The target was large ribosomal subunit protein uL24.

Target sequence: MHVKKGDKVQVITGKDKGKQGVILVAFPKENRVIVEGVNIVKKHSKPSQLNPQGGIITKEAPIHVSNVMPLDPKTGEPTRVGYKVEDGKKVRIAKKSGELLDK

Starting minibinder: QSRRERNARIKEAGYQLAERRVREVSGDEKNRSAVAALIYIIDELMESDRLPRSPEEILEKYGEQFAGGDDDDPEFRRRLAAILFEILAEMRAQ

Here is the predicted structure of the unmutated complex.
């Protein structure tokens, strides 16, 4: 995957296009992520023995990584991901600016 | 009430337990990621025919979902797995 947990991303397609958020959870084997504030489902939970107070539950459902782009740390705009070798390891960069994404 | 409605309510109660139990362990600091991971794993496991038999099995299967990006705490991961195991047991008792 070109993104990881903790990346700030923008949704580039679908119903949440234009929204920005931080990746909360990554599922690399499924190429899916949970992004804060994106793909929100609201549910009303009735009181029960397990949860006597009940209430409203809000959760973010996963989306496919093709729907997001990380933000360039220099410009703040969505960027494609490039790579370079630094200190013998491959690191992610913002493709147009060359800024490091792994910092 | 149908089995589907009962299962949905049990899952939603499990999500609320996840939020409370994570807050109890870590206070209010920076636990959005941990709660989001627990909620998703609950959803996945409740559609499965087989639940994990121990917190260690949870760590084996889902340990990466508990890890922070740059800041990883193996003790916190073990506590989250224990929390999830307890929540699943409580949900089964319903």
């Amino acid at each position: 995957m070109h993104v990881k947990k903790g990346d700030k991303v923008q949704v580039i397609t679908g119903k949440d296009k234009g929204k920005q958020g931080v990746i909360l959870v990554a599922f690399p084997k499924e190429n899916r992520v949970i992004v804060e504030g994106v793909n929100i489902v609201k549910k009303h939970s009735k009181p029960s023995q397990l949860n006597p107070q009940g209430g409203i539950i809000t959760k973010e459902a996963p989306i496919h990584v093709s729907n997001v782009m990380p933000l360039d740390p220099k410009t703040g705009e969505p960027t494609r991901v490039g790579y370079k070798v630094e200190d013998g390891k491959k690191v992610r960069i913002a493709k147009k600016s060359g800024e490091l994404l792994d910092k | 009430q149908s089995r589907r409605e009962r299962n949905a309510r049990i899952k939603e109660a499990g999500y609320q337990l996840a939020e409370r139990r994570v807050r109890e362990v870590s206070g209010d600091e920076k636990n959005r990621s941990a709660v989001a991971a627990l909620i998703y794993i609950i959803d996945e496991l409740m559609e499965s025919d087989r639940l994990p038999r121990s917190p260690e099995e949870i760590l084996e299967k889902y340990g990466e979902q508990f890890a922070g990006g740059d800041d990883d705490d193996p003790e916190f991961r073990r506590r989250l797995a224990a929390i999830l195991f307890e929540i699943l047991a409580e949900m089964r008792a319903q």

All structures and outcomes described here were computed, and none was confirmed by experiment.

## Design 1

The binder received Leu17→Phe and Asp43→Glu. Leu17 had rested against target Leu50, and Asp43 had formed a salt bridge with target Lys59. In predicted binding, the pair was a large step backward from the starting design, which remained the running best. No reliable pose emerged. Both swaps kept the chemistry while adding size, so a tight fit at either site may have been upset.

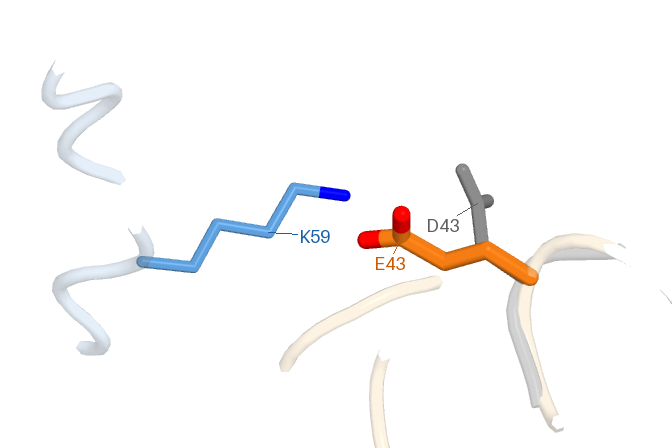
Asp43→Glu beside target Lys59, with the variant laid onto the earlier pose and the old side chain gray, the new one orange and target residues blue. The close-ups each come from a single predicted structure, whose polar contacts are dashed; a bond that most other predictions lack is treated as absent in the text.

## Design 2

Tyr40→Lys replaced a binder ring that lay against target Phe27 and Pro62, while Glu90→Asn changed a residue grazing target Leu50. Engagement with the target was predicted to be severely impaired. The binder could not be placed with confidence. Loss of the aromatic contact seemed the likelier cause, though neither swap was tested alone.

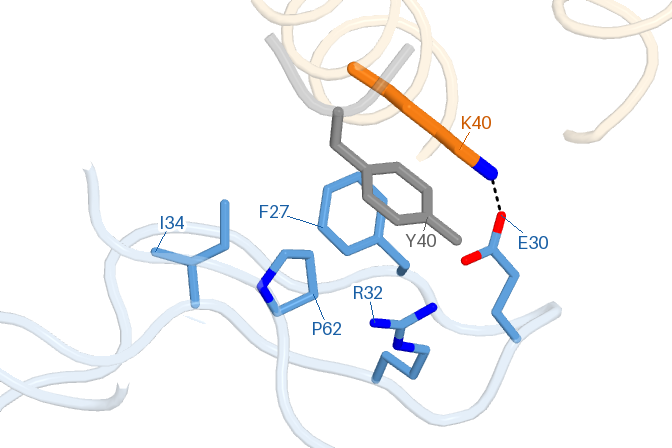
Tyr40→Lys near target Phe27, Ile34 and Pro62.

## Design 3

Ile39→Gln and Tyr40→Val altered neighbors in the binder's second helix, the former packed against target Lys59 and the latter against target Phe27 and Pro62. Computed binding moved sharply downward. The complex was too uncertain to inspect, but a polar amide and a short branched side chain probably offered too little nonpolar surface.

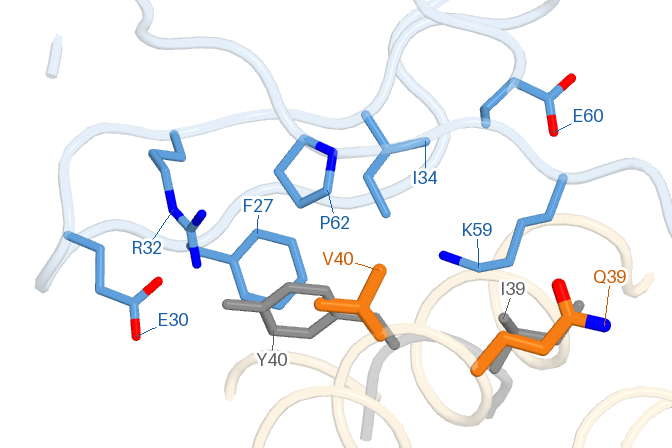
Tyr40→Val and Ile39→Gln near target Phe27, Lys59 and Pro62.

## Design 4

The binder took on Glu12→Val in its first helix, along with Ile39→Phe and Tyr40→Trp. On the target, Glu12 had touched Lys43, Ile39 had touched Lys59, and Tyr40 had touched Phe27 and Pro62. Against the running best, the predicted outcome was a gain, and all three swaps were carried forward.

Val12 now met target Ser45 and Ile57, Phe39 lay against target Lys59, and Trp40 kept target Phe27 but not Pro62. A salt bridge from binder Asp70 to target Lys4 disappeared. Better nonpolar packing plausibly outweighed these losses, since a ring can cover a lysine's hydrocarbon stem as well as another ring. The credit belonged to the group.

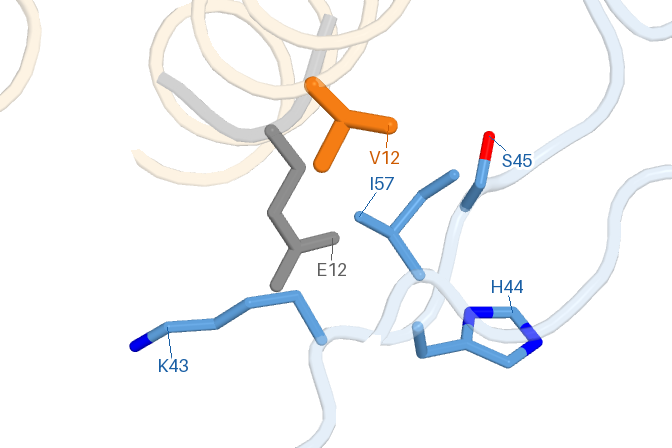
Glu12→Val among target Lys43, Ser45 and Ile57.

## Design 5

Leu17→Val and Phe39→Val shortened binder side chains that had, respectively, brushed target Leu50 and pressed against target Lys59. The model suggested that affinity was left far lower than before. It gave no trustworthy pose. Valine may have been too small to cover Lys59, or may have weakened the first helix, since it favors helices less than leucine does.

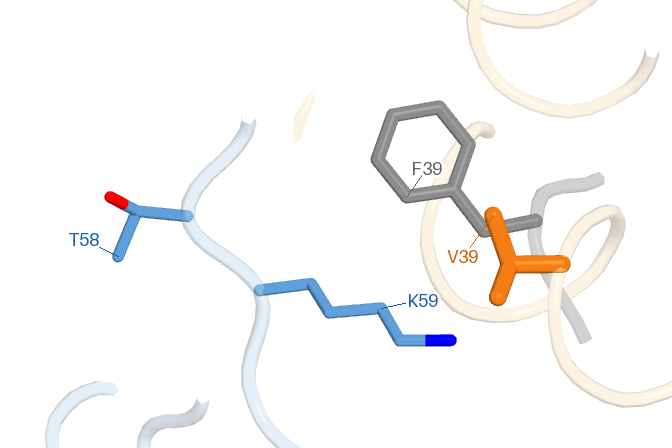
Phe39→Val beside target Thr58 and Lys59.

## Design 6

Arg32→Pro was paired with Phe39→Trp. Binder Arg32 had formed salt bridges with target Glu36 and Glu60, while Phe39 lay on target Lys59. Introducing the pair decreased predicted affinity. Pro32 touched target Leu24, and Trp39 reached target Ile57 as well as Lys59. The added packing apparently could not repay the lost charge pairing.

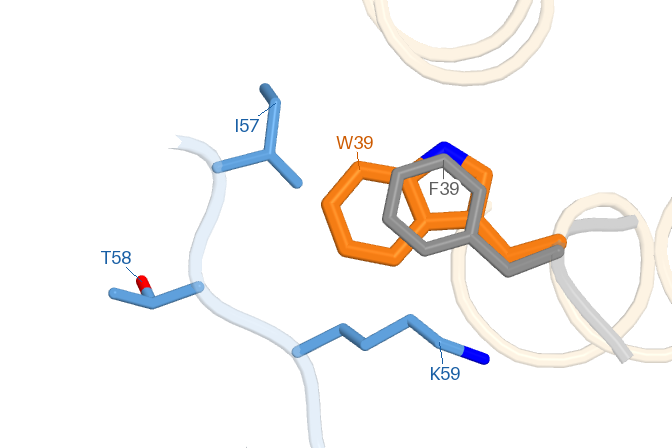
Phe39→Trp beside target Ile57, Thr58 and Lys59.

## Design 7

The binder swaps were Glu5→Gln, Ser33→Tyr and Gly68→Gln. Glu5 had no stable partner, Ser33 hydrogen-bonded to target Lys5 and the backbone of target Leu24, and Gly68 skimmed Lys5. In modelled binding, this was a step backward from the running best.

Tyr33 lay against target Lys5, Val22 and Leu24 without serine's hydrogen bonds. Gln68 gained a hydrogen bond to the backbone of target Ala26, but binder Gln65 lost target Val25. Bulk may have been a poor substitute for a small, well-placed hydroxyl.

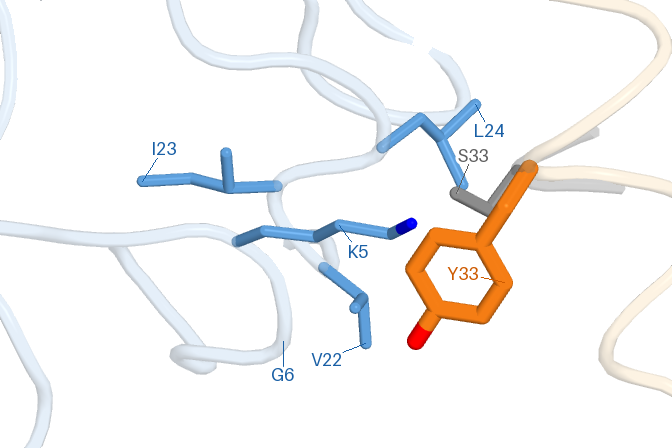
Ser33→Tyr among target Lys5, Val22 and Leu24.

## Design 8

Glu5→Asp, Leu17→Met and Phe66→Trp came together. Binder Glu5 made no lasting contact, Leu17 grazed target Leu50, and the backbone of Phe66 hydrogen-bonded to target Lys5. Engagement was predicted to be impaired. These contacts were unchanged, although binder Gln65 slipped off target Val25. The larger ring next door might have displaced it, but the evidence was thin.

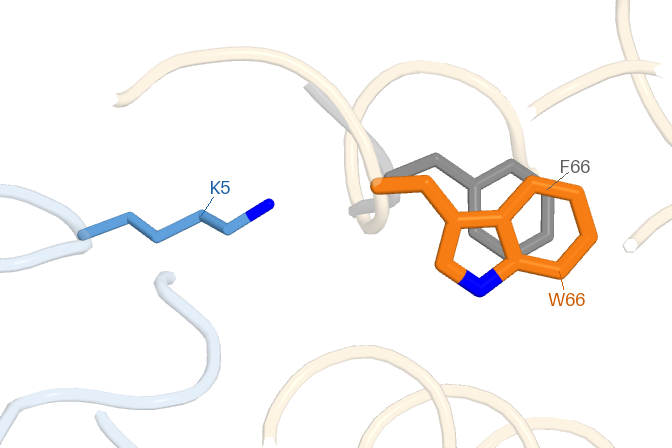
Phe66→Trp beside target Lys5.

## Design 9

Arg9→Lys and Ala67→Ile changed the binder's fringe, where Arg9 had brushed target Lys46 and Pro47, and Ala67 target Lys5. The direction of predicted binding was downward. Lys9 only just reached target Ser48, and Ile67 still skimmed Lys5. Such faint contacts did not explain the result.

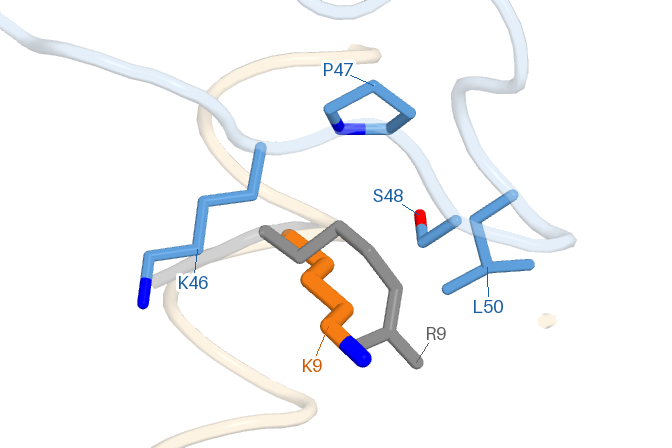
Arg9→Lys near target Lys46, Pro47 and Ser48.

## Design 10

Ala67→Trp and Gly68→Trp put large rings at binder loop positions that had lightly touched target Lys5. Compared with the running best, the computed outcome was a loss. Neither ring found substantial contact, and binder Gln65 lost target Val25 and Phe27. The bulk, or the loss of glycine's flexibility, probably disturbed the adjoining third helix.

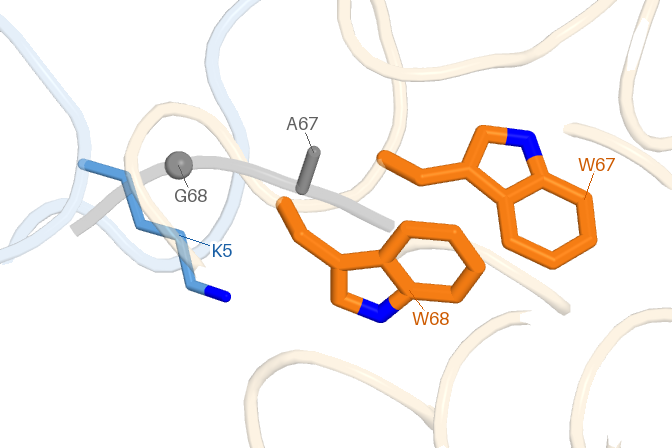
Gly68→Trp and Ala67→Trp near target Lys5, with the old binder laid onto the new pose.

## Design 11

Leu17→Tyr and Asp43→Tyr replaced the binder residue grazing target Leu50 and the acid paired with target Lys59. The model put affinity far lower than before. No dependable pose was found. Tyrosine could not supply the salt bridge, a plausible cause, although position 17 changed too, as it had in design 1.

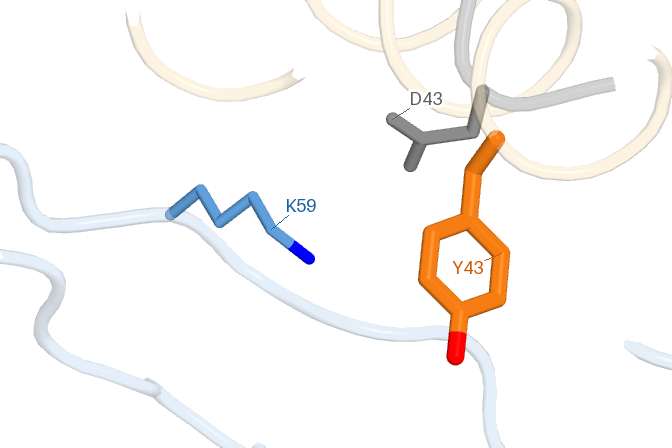
Asp43→Tyr beside target Lys59.

## Design 12

This design combined Tyr15→Gln, Arg20→Tyr and Gln65→Trp. Binder Tyr15 had covered target Ile57 and Lys59, Arg20 had no steady partner in the running best, and Gln65 lay on target Val25 and Phe27. The swaps decreased expected affinity.

Gln15 scarcely reached Lys59, Tyr20 brushed target Asn51 and Gly54, and Trp65 kept only Phe27. Binder Ser33 also lost its hydrogen bond to target Lys5. Thinner packing at both patches was a likely cause.

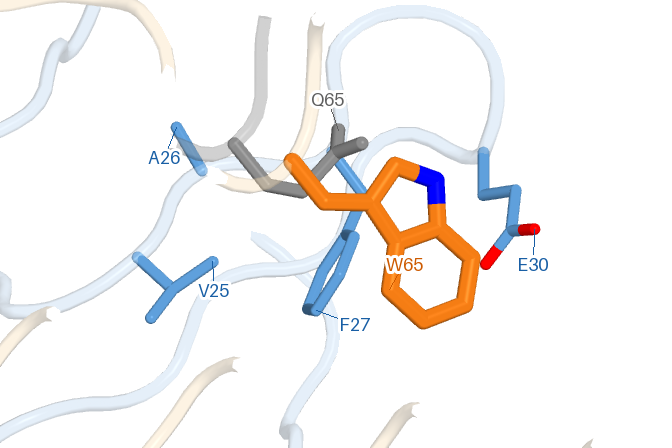
Gln65→Trp near target Val25, Ala26 and Phe27.

## Design 13

Gln16→Met changed a binder residue touching target Asn51 and Ile57, and Ala36→Leu enlarged one touching target Leu24. For predicted binding, the pair was a step back.

Met16 added target Gly55, and Leu36 added target Ile34 and Lys59. However, binder Val12 lost Ile57, binder Arg32 lost its salt bridge to target Glu36, and binder Glu44 approached the like-charged target Glu30. Extra bulk may have shifted the binder away from more useful contacts.

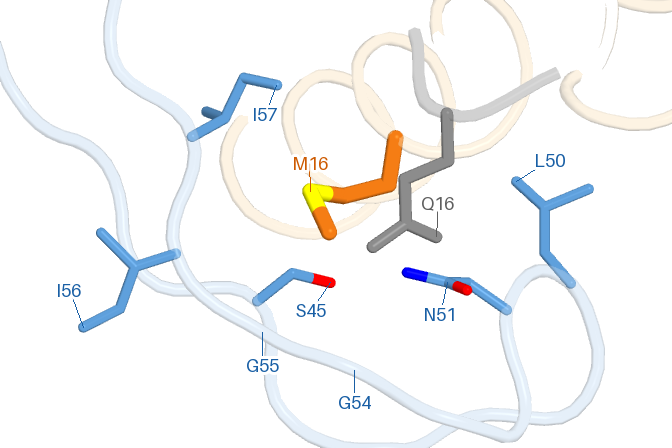
Gln16→Met among target Asn51, Gly55 and Ile57.

## Design 14

The binder received Asp43→Thr, Phe66→Leu and Ala67→Glu. Asp43 had paired with target Lys59, the Phe66 backbone had hydrogen-bonded to target Lys5, and Ala67 had grazed Lys5. Engagement with the target was expected to weaken.

Thr43 hardly met Lys59, and Leu66 had no stable contact. Lys5 gained a salt bridge with Glu67 and hydrogen bonds to the binder's loop backbone, but lost its bond to binder Ser33. The new charge pair seemingly did not make up for what was given up.

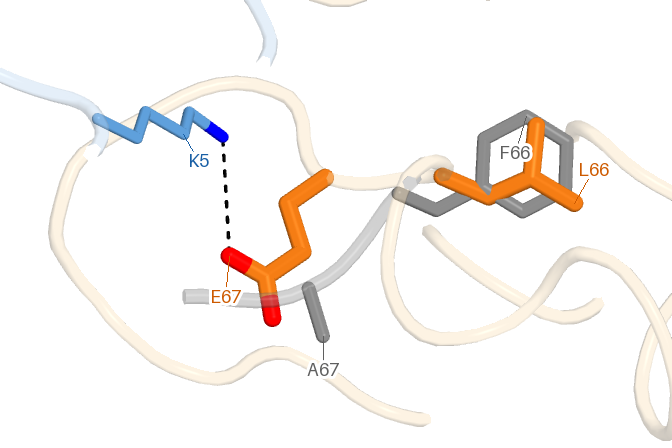
Ala67→Glu and Phe66→Leu near target Lys5, with the old binder laid onto the new pose.

## Design 15

Gln16→Ala and Gln65→Leu replaced binder amides lying against target Asn51 and Ile57, and target Val25 and Phe27, respectively. Relative to the running best, the computed outcome was a gain, and both swaps were kept.

Each new residue retained the same partners, so the likely benefit lay in chemistry. Leucine suits a valine and phenylalanine surface, while alanine favors a helix and avoids burying an amide against isoleucine. Their shares could not be separated.

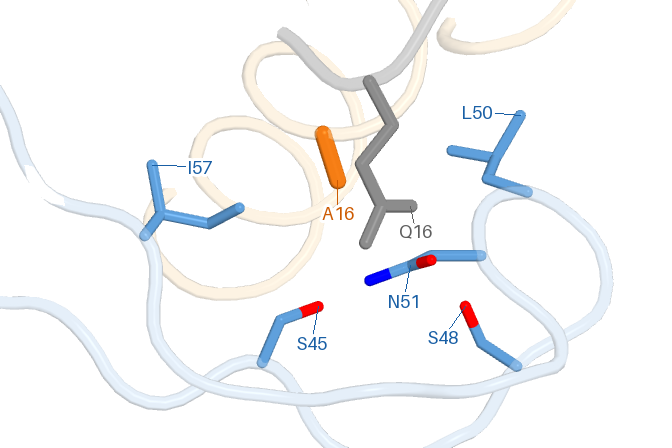
Gln16→Ala near target Leu50, Asn51 and Ile57.

## Design 16

Val12→Glu restored the binder's original residue where valine now touched target Lys43 and Ser45, and Gly68→Asn changed a residue skimming target Lys5. The model suggested lower affinity than before. Glu12 kept only Lys43, without forming a salt bridge, and Asn68 stayed marginal. This was consistent with a preference for valine, though losing the loop glycine may also have mattered.

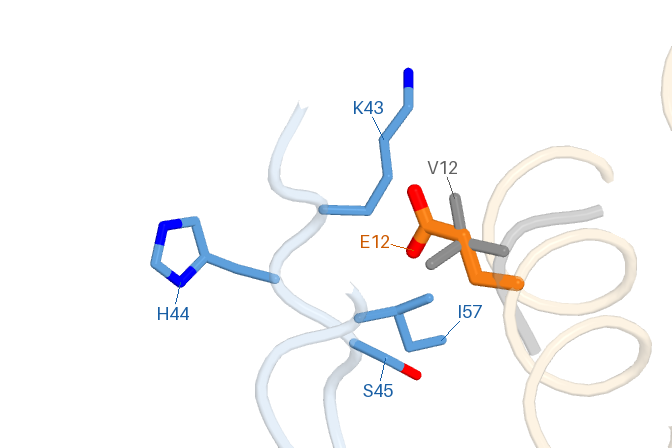
Val12→Glu among target Lys43, Ser45 and Ile57.

## Design 17

Leu65→Glu and Glu90→Asp altered the binder's leucine on target Val25 and Phe27 and its glancing contact with target Leu50. Introducing them reduced predicted affinity. Glu65 held only Phe27, Asp90 remained peripheral, and binder Phe66 lost its backbone hydrogen bond to target Lys5. A carboxylate, costly to strip of water, was probably ill suited to this nonpolar patch.

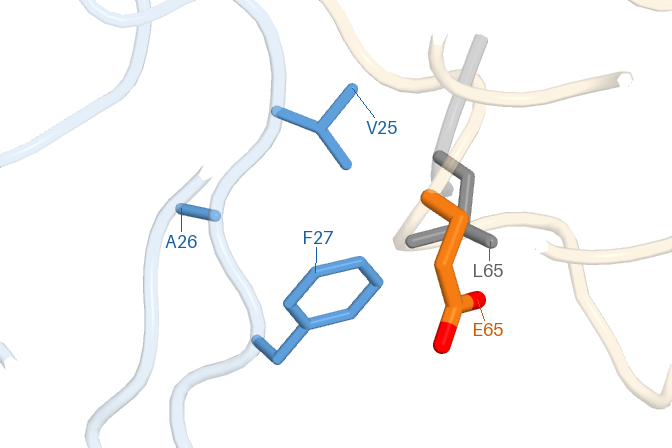
Leu65→Glu beside target Val25, Ala26 and Phe27.

## Design 18

Val12→Gln accompanied Arg32→Phe. Binder Val12 had touched target Lys43 and Ser45, and Arg32 had bridged target Glu36 and Glu60. In computed binding, this was a long step backward from the running best. The pose became uncertain. As in design 6, the target's acids were denied a positive partner, which may account for much of the loss.

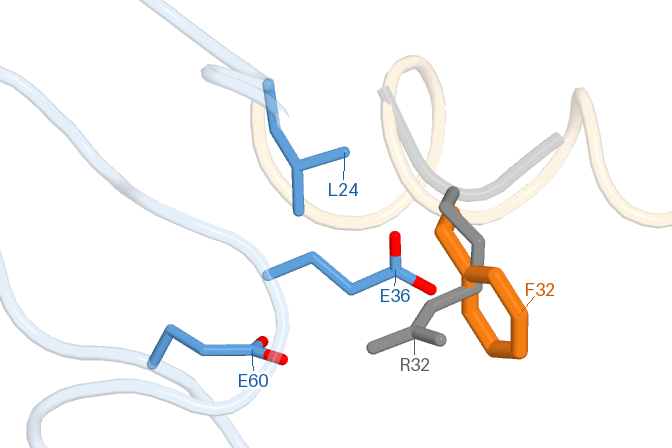
Arg32→Phe near target Leu24, Glu36 and Glu60, with the variant laid onto the earlier pose.

## Design 19

Asp49→Gly and Ala67→Lys both fell in binder loops. Asp49 had no persistent target contact, while the Ala67 backbone hydrogen-bonded to target Lys5 in the running best. Engagement was predicted to be enhanced, and both swaps were retained.

Gly49 found no partner, and Lys67 only grazed Lys5, which in this design bonded to the backbone of binder Gly68 and paired with binder Asp71. The loop may have settled differently, but the swapped residues' own contacts did not explain the gain.

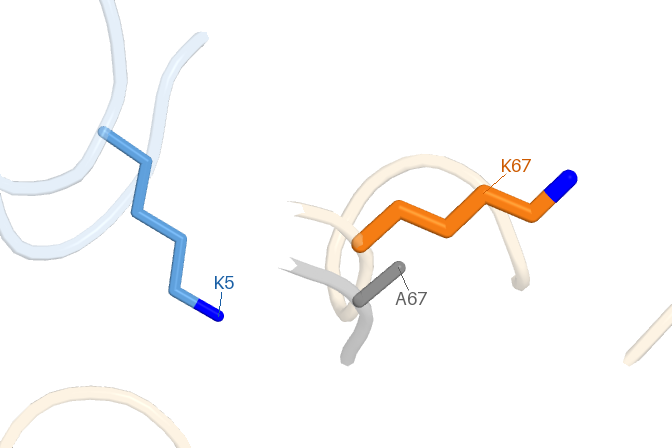
Ala67→Lys beside target Lys5.

## What the predictions favored

Design 19 was the overall best, with predicted binding far better than at the start. It carried Glu12→Val, Gln16→Ala, Ile39→Phe, Tyr40→Trp, Asp49→Gly, Gln65→Leu and Ala67→Lys.

Final sequence: QSRRERNARIKVAGYALAERRVREVSGDEKNRSAVAALFWIIDELMESGRLPRSPEEILEKYGELFKGGDDDDPEFRRRLAAILFEILAEMRAQ

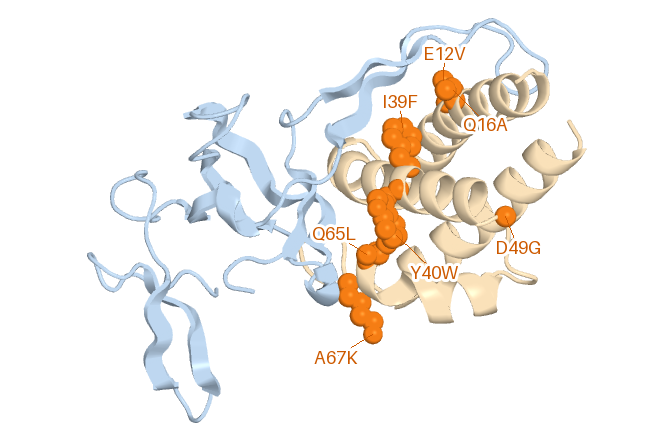
The final complex, with the target pale blue, the binder pale orange and side chains that differ from the start as orange spheres.

Because swaps always came in groups, preferences at single positions remained inferences. The predictions favored nonpolar cover for the target's strands, with binder Trp40 and Leu65 over target Phe27, Leu65 also on Val25, and the rings of binder Tyr15 and Phe39 over target Ile57 and Lys59. Compact side chains suited binder positions 12 and 16 near target Ile57, and position 36 against target Leu24.

Around this packing, they favored matched polar partners: binder Arg32 for target Glu36 and Glu60, binder Asp43 for target Lys59, the small hydroxyl of binder Ser33 for the target's Leu24 backbone, and binder backbone around positions 66 to 68 for target Lys5. They disfavored designs that removed those salt bridges, replaced Leu17 or Gly68, gave up the rings at 15, 39 or 40, put an acid at 65, or added bulk at 33 or 36, even when that bulk made new contacts.